User: How can an antibody grip a patch of exposed aromatic and aliphatic side chains while also satisfying the polar groups around it? My target is phage baseplate assembly protein V from an unclassified Streptomyces, possibly just one domain.

Target: MNQLGIYFGVVSHTKDPEQRQRVRAKVPQLSGDSPQPWALPAFPGSRVPAIGEEVWIFFAGGDPHSPVYVSSP

Starting Fv: VH: QVQLVQSGAEVKKPGSSVKVSCKASGDNFSRLIISWVRQAPGQGLEWMGGIFIIGGIINYAPKFQDTVTITADKSTNTVYMEMRSLRSEDTAVYYCASILFESGGDGLKSPWGQGTLVTVSS VL: QSALTQPASVSGSPGQSITISCTGTSSDFGPYSFLSWYQQHPGKAPKLMIFDFSGRPSGVSNRFSGSKSGNTASLTISGLQVEDEADYYCSSFNIALFTVVFGGGTKLTVL

The predicted pose of the binder on its target:
């Protein structure tokens, strides 16, 4: 199943248990108040956004299990 | 819903600069991904560069990297494209466009500005 | 990489189906890339017809559909109408590189 497009999200979790600079974000269009799975950064090595920060979320190759976030460097 | 309104047509001499504005209506300016695209008479669409308003992430096509500057003013919901060292081959319609717009309950929008004709003639 | 490759022109009669192809590199069709189709009538700004390879915006007729296979995207227009006569561009946005490429455009002639 493909999850198409790029979505606005708000960071809800930042303490990535795998320490891969991942965050979870809420994307109300998709899941209301339930956060998406841990998302990888589109720009690895950039700063990790804070809780409450606005990000773009998309799904690599359309895979709903592979969210990716875009934020300020 | 977002609408993009551009500044009016310009006539310029070679070697001068032009700064085209693109004003977004509505409350969603920070969510926009804005691209600048030009179209010379009878030609196709050519990407010049763009900006993620979130975080101020800017990039340019290599052809335009040395002559184009894209900026944003969040207080006026406006994105600017300035092109320097104009040549006659830069005569074109210049568009601002939202590359991808979020899909929401209001329906998907991917607005383009109306275009700004820039004529460069000696 | 350079521009996406589209045929220069395609034609069809009212009521027929036609397909416009758009071929690029693996980077243009990868998991961080979003391919769109735009319709442009003379003197008008382009209008988004298809996003993310196959998504259709609200307000766009279901006669328009998008698909991909390998490094080729296809725009299919069924039940062709005279007003579908326009130029059509594919465009790939790579969000990881923040780059956009356009195809050269395809002129669709109806009848």

Reply: It needs to cover the greasy surface closely without stranding hydrogen-bonding groups. All structures and binding effects here come from models, not experiments. Numbering runs sequentially along each chain; binder residues carry VH or VL, and the others are the target's. The reference is the best design so far.

User: VH Ile54 rests on Glu54 and Trp56, while VL Pro31 touches Ala60 and forms a backbone hydrogen bond with Gly61. Any binding benefit from VH Ile54Phe with VL Pro31Arg?

Reply: Yes, a predicted benefit, and the pair enters the reference. VH Phe54 adds Val55, Ser71 and Ser72, hydrogen-bonding to the last through backbone. VL Arg31 keeps the Gly61 bond. The broader ring plausibly covers more surface, though this step cannot divide the credit.

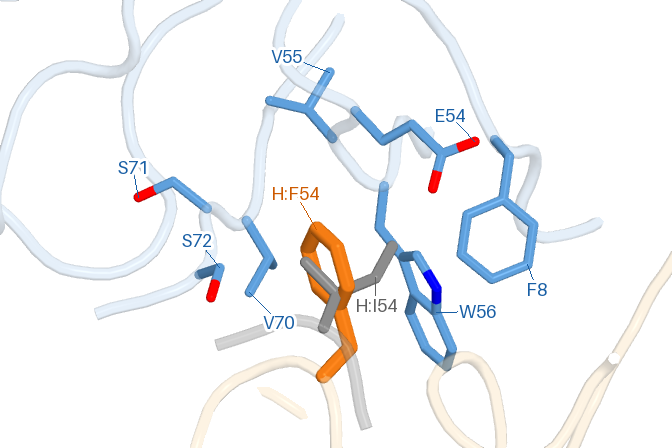
VH Ile54Phe near Trp56 and Ser72, with the old side chain gray, the new one orange and target residues blue. Throughout, dashed lines are the polar contacts of just the one model drawn; the description keeps to bonds found in a majority of the models.

User: VH Ile57 touches Phe43; VL Asp52 touches Leu4 and hydrogen-bonds to the Gly5 backbone. Does VH Ile57Met with VL Asp52Glu weaken the interaction?

Reply: No, the modelled interaction tightens, so both carry forward. Each keeps the same partners, and VH Phe101 loses contact with Gly5 and Ile6, so the contacts leave the gain unexplained.

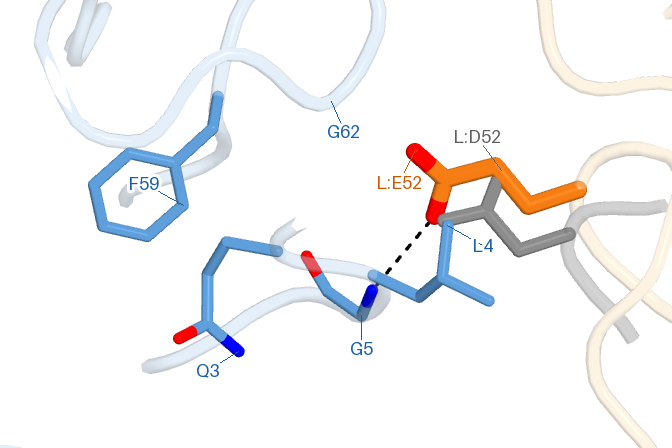
VL Asp52Glu beside Leu4 and Gly5.

User: VH Phe54 now spans Phe8, Glu54, Val55, Trp56, Ser71 and Ser72; VH Gly104 grazes Gln29. Which binds more tightly, the reference or VH Phe54Leu with VH Gly104Ala?

Reply: The reference does, by prediction. VH Leu54 loses Phe8, Trp56 and Ser71, while VH Ala104 still only grazes Gln29. Lost aromatic packing is the likelier cause.

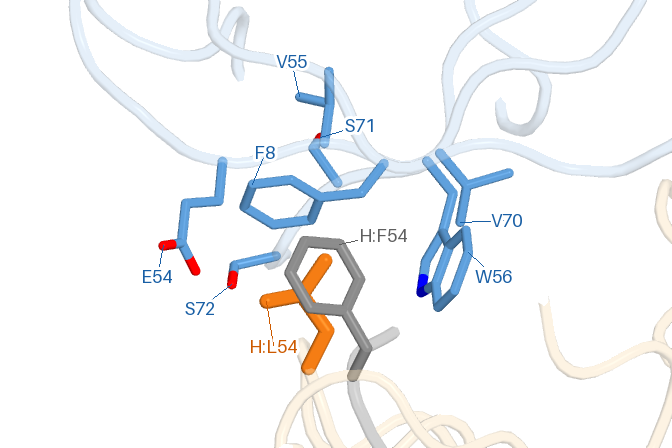
VH Phe54Leu near Phe8, Val55 and Trp56.

User: VH Gly105 brushes Gln29, and VL Glu52 holds Leu4 and the Gly5 backbone. Would VH Gly105Met with VL Glu52Thr bind less well?

Reply: Yes, less well in the model. VH Met105 finds no lasting partner, and VL Thr52 bonds to the backbone of Leu4 instead. A carboxylate may suit the Gly5 amide better, or the VH loop may need glycine's flexibility.

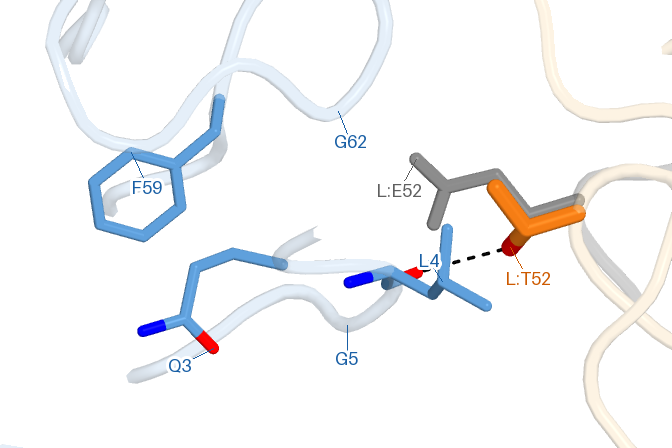
VL Glu52Thr beside Leu4 and Gly5.

User: VH Glu102 lies against Ile6 and Tyr7 and hydrogen-bonds to Gln29. VL Arg31, besides meeting Ala60 and Gly61, bonds to Ser66. Would I regret ordering VH Glu102Trp with VL Arg31Met?

Reply: Probably; predicted binding gets worse. VH Trp102 merely skims Gln29, and VL Met31 keeps Ala60 and Gly61 but loses Ser66. Both give up hydrogen bonds, which greasy bulk apparently cannot replace.

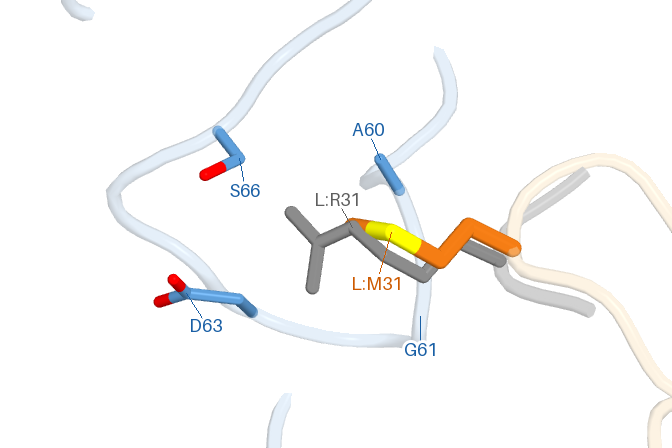
VL Arg31Met near Ala60, Gly61 and Ser66.

User: VH Gly55 only just reaches Val70, Ser71 and Pro73. Any binding benefit from VH Gly55Lys?

Reply: Yes, a computed benefit, and it joins the reference. VH Lys55 lies against Phe43 and Val70 and hydrogen-bonds to Ser46, while VH Phe54 trades Glu54 for Val70. Lysine probably fits because its hydrocarbon stem covers nonpolar surface and its amine reaches a hydroxyl.

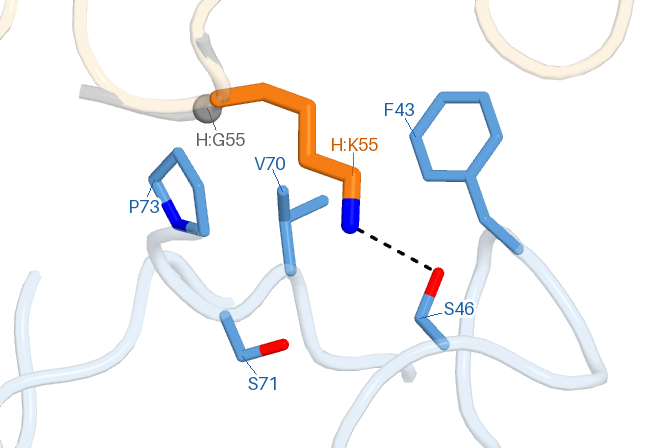
VH Gly55Lys among Phe43, Ser46 and Val70.

User: VL Tyr32 sits on Phe58 and Val68, and VL Ile95 on Trp56 and Phe58. Does VL Tyr32Leu with VL Ile95Tyr weaken the interaction?

Reply: Yes, it greatly weakens the predicted interaction. VL Leu32 loses Val68, and VL Tyr95 exchanges Trp56 for Ile6. Both still meet Phe58, suggesting that the fit around it needs particular shapes.

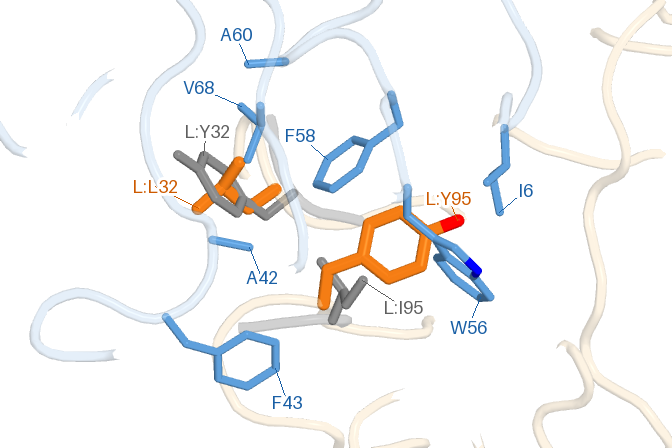
VL Ile95Tyr and VL Tyr32Leu around Trp56, Phe58 and Val68.

User: VH Gly56 has no persistent target contact, and framework residue VL Phe51 grazes Leu4 and Gly5. Which binds more tightly, the reference or VH Gly56Thr with VL Phe51Asn?

Reply: The reference, by a wide predicted margin. Neither new residue holds the target, and VH Lys55 loses Val70. Such small contact changes hardly explain it; either original residue may support a loop's shape.

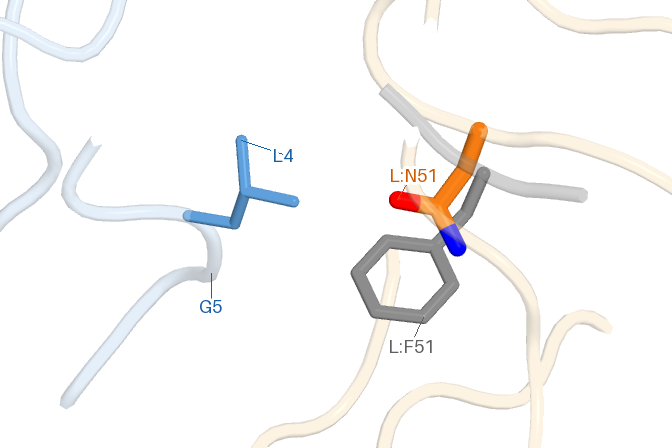
VL Phe51Asn near Leu4 and Gly5.

User: VH Ser103 touches Tyr7 and bonds through backbone to Gln29; VL Phe34 covers Ile6 and Phe58. Would VH Ser103Arg with VL Phe34Trp bind less well?

Reply: Yes, it is expected to. VH Arg103 loses Tyr7 and the bond, and VL Trp34 exchanges Phe58 for Gly5. Either may be too large for its predecessor's place.

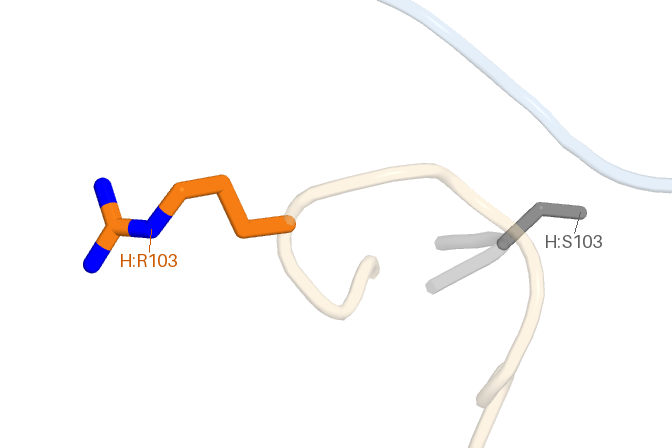
VH Ser103Arg, with the old binder laid onto the new pose and no target residue near enough to draw.

User: Is VH Gly56Leu with VL Ile95Tyr something I'd regret ordering? The glycine has no regular partner, and the isoleucine bridges Trp56 and Phe58.

Reply: Probably; computed binding gets much worse. VH Leu56 finds no partner, VL Tyr95 again leaves Trp56 for Ile6, and VH Lys55 loses its Ser66-independent anchor, the bond to Ser46. Tyrosine now features in two large losses, but never alone, so its share is uncertain.

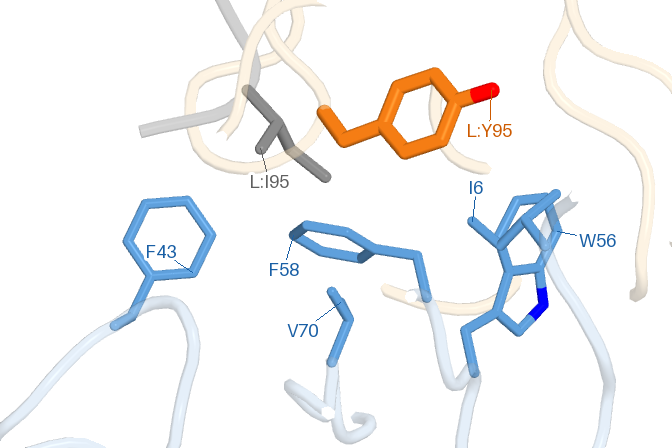
VL Ile95Tyr near Ile6, Trp56 and Phe58.

User: VH Phe54 currently touches Phe8, Val55, Trp56, Val70, Ser71 and Ser72. Any binding benefit from reverting it with VH Phe54Ile?

Reply: None. It's a large predicted liability. VH Ile54 retains only Trp56, from which VH Ile33 and VH Leu100 slip away. This lone change shows that phenylalanine matters here, probably because its flat ring spans surface that isoleucine cannot.

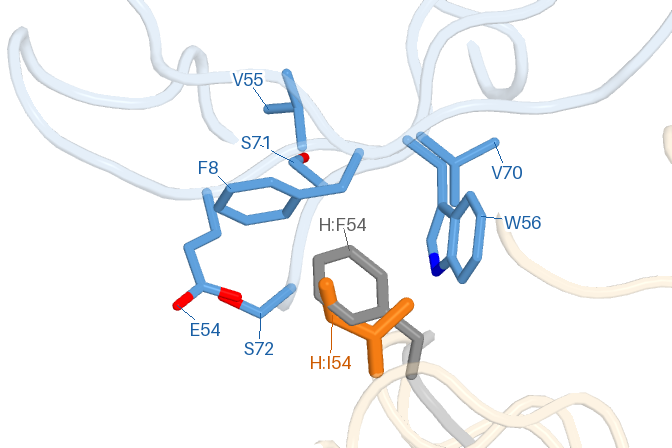
VH Phe54Ile near Phe8, Trp56 and Val70.

User: VH Arg31 rests on Phe8 and forms a salt bridge with Glu54; VL Ile95 sits on Trp56 and Phe58. Does VH Arg31Leu with VL Ile95Asn weaken the interaction?

Reply: Yes, severely, by prediction. The model finds no reliable binding arrangement, so new contacts cannot be read. Removing a charge pair and putting a polar amide against aromatic rings could both contribute.

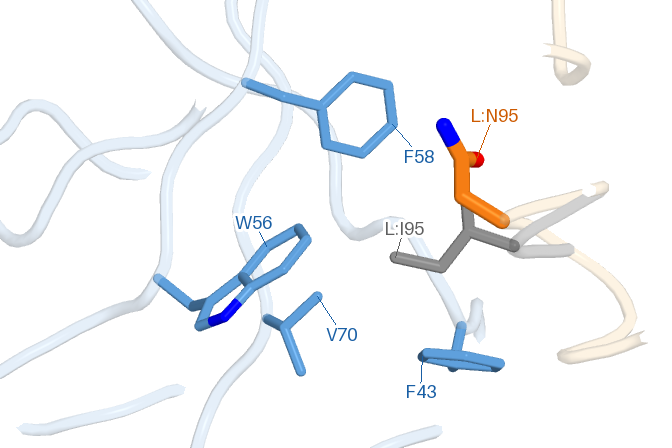
VL Ile95Asn near Trp56 and Phe58, with the variant laid onto the earlier design's pose.

User: VH Leu100 touches Ile6 and Trp56, and VH Arg31 has Phe8 and Glu54. Which binds more tightly, the reference or VH Arg31Trp with VH Leu100Val?

Reply: The reference does, in the model. VH Trp31 spreads over Phe8, Glu54, Val55 and Trp56 without a salt bridge, while VH Phe54 loses Phe8 and Trp56. VH Val100 falls out of contact. Tryptophan may crowd its neighbour, and valine seems too short.

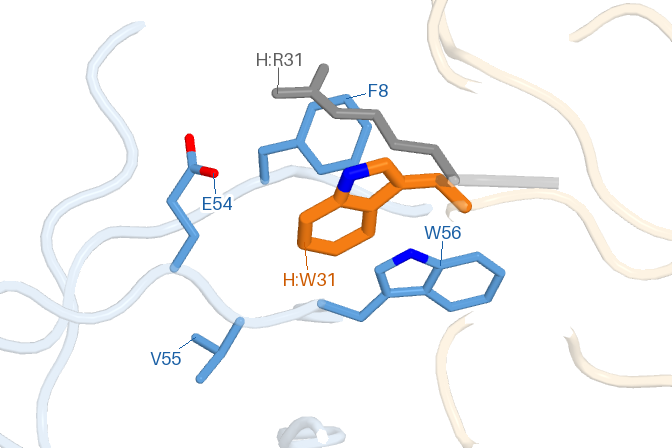
VH Arg31Trp near Phe8, Glu54 and Trp56.

User: VH Phe101 brushes Ile6, and VH Phe54 covers the patch around Trp56. Would VH Phe54Trp with VH Phe101Asn bind less well?

Reply: Yes, less well by prediction. VH Trp54 gains Glu54 but loses Val55, Val70 and Ser71; VH Asn101 still just brushes Ile6. The larger ring may fit poorly, though the second change could contribute.

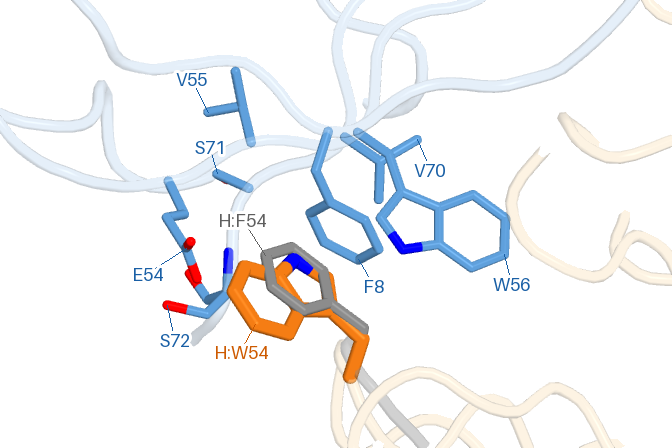
VH Phe54Trp near Glu54, Trp56 and Val70.

User: Would I regret ordering VH Arg31Ala with VH Gly56His? The arginine holds Phe8 and Glu54, while the glycine holds nothing steadily.

Reply: Probably; modelled binding gets worse. VH Ala31 touches only Trp56, and although VH His56 reaches Pro73, VH Phe54 loses Phe8 and VH Leu100 loses Trp56. The missing salt bridge is a plausible cause, though not an isolated one.

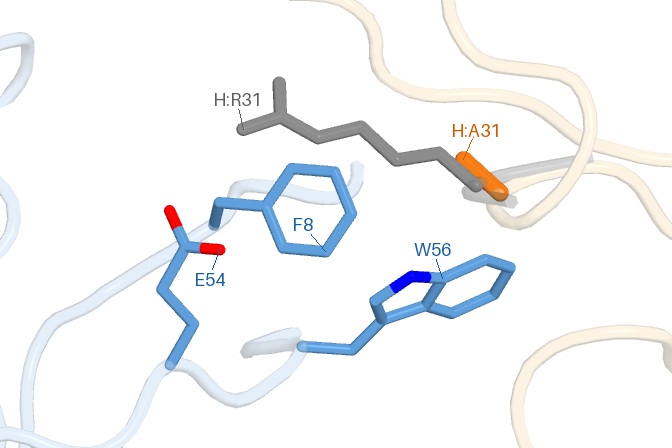
VH Arg31Ala near Phe8, Glu54 and Trp56.

User: Which design comes out best overall?

Reply: The one with VH Ile54Phe, VH Gly55Lys, VH Ile57Met, VL Pro31Arg and VL Asp52Glu. It is predicted to bind far better than the start, with a confidently modelled interface.

Final Fv: VH: QVQLVQSGAEVKKPGSSVKVSCKASGDNFSRLIISWVRQAPGQGLEWMGGIFIFKGMINYAPKFQDTVTITADKSTNTVYMEMRSLRSEDTAVYYCASILFESGGDGLKSPWGQGTLVTVSS VL: QSALTQPASVSGSPGQSITISCTGTSSDFGRYSFLSWYQQHPGKAPKLMIFEFSGRPSGVSNRFSGSKSGNTASLTISGLQVEDEADYYCSSFNIALFTVVFGGGTKLTVL

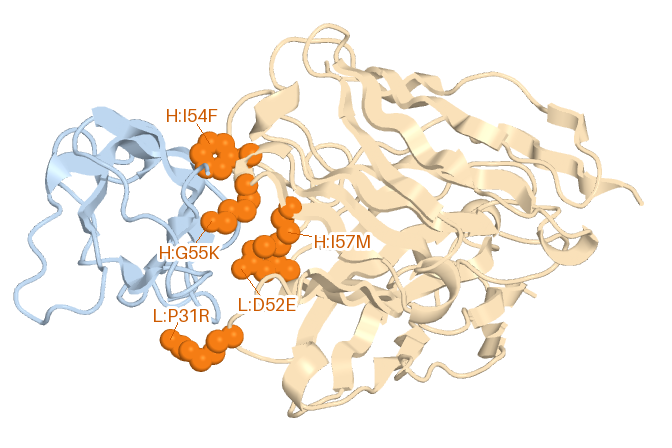
The whole final complex, with the target pale blue, the binder pale orange and side chains that differ from the start as orange spheres.

User: What does this target want from a binder?

Reply: The predictions favor closely fitted nonpolar cover over Trp56, Phe58, Val70 and Ile6, with polar anchors around it. The clearest preferences, each tested alone, are phenylalanine at VH 54 and lysine at VH 55, which reaches Phe43 and Ser46.

Paired changes also support aliphatic VH Leu100 and VL Ile95, aromatic VL Tyr32 and VL Phe34, and polar partners: VH Arg31 for Glu54, VL Arg31 for Ser66, VL Glu52 for the Gly5 backbone, and VH Glu102 and VH Ser103 near Gln29.

The predictions discourage resizing well-fitted side chains, trading polar anchors for greasy bulk, and replacing VH Gly56, although that glycine never changes alone.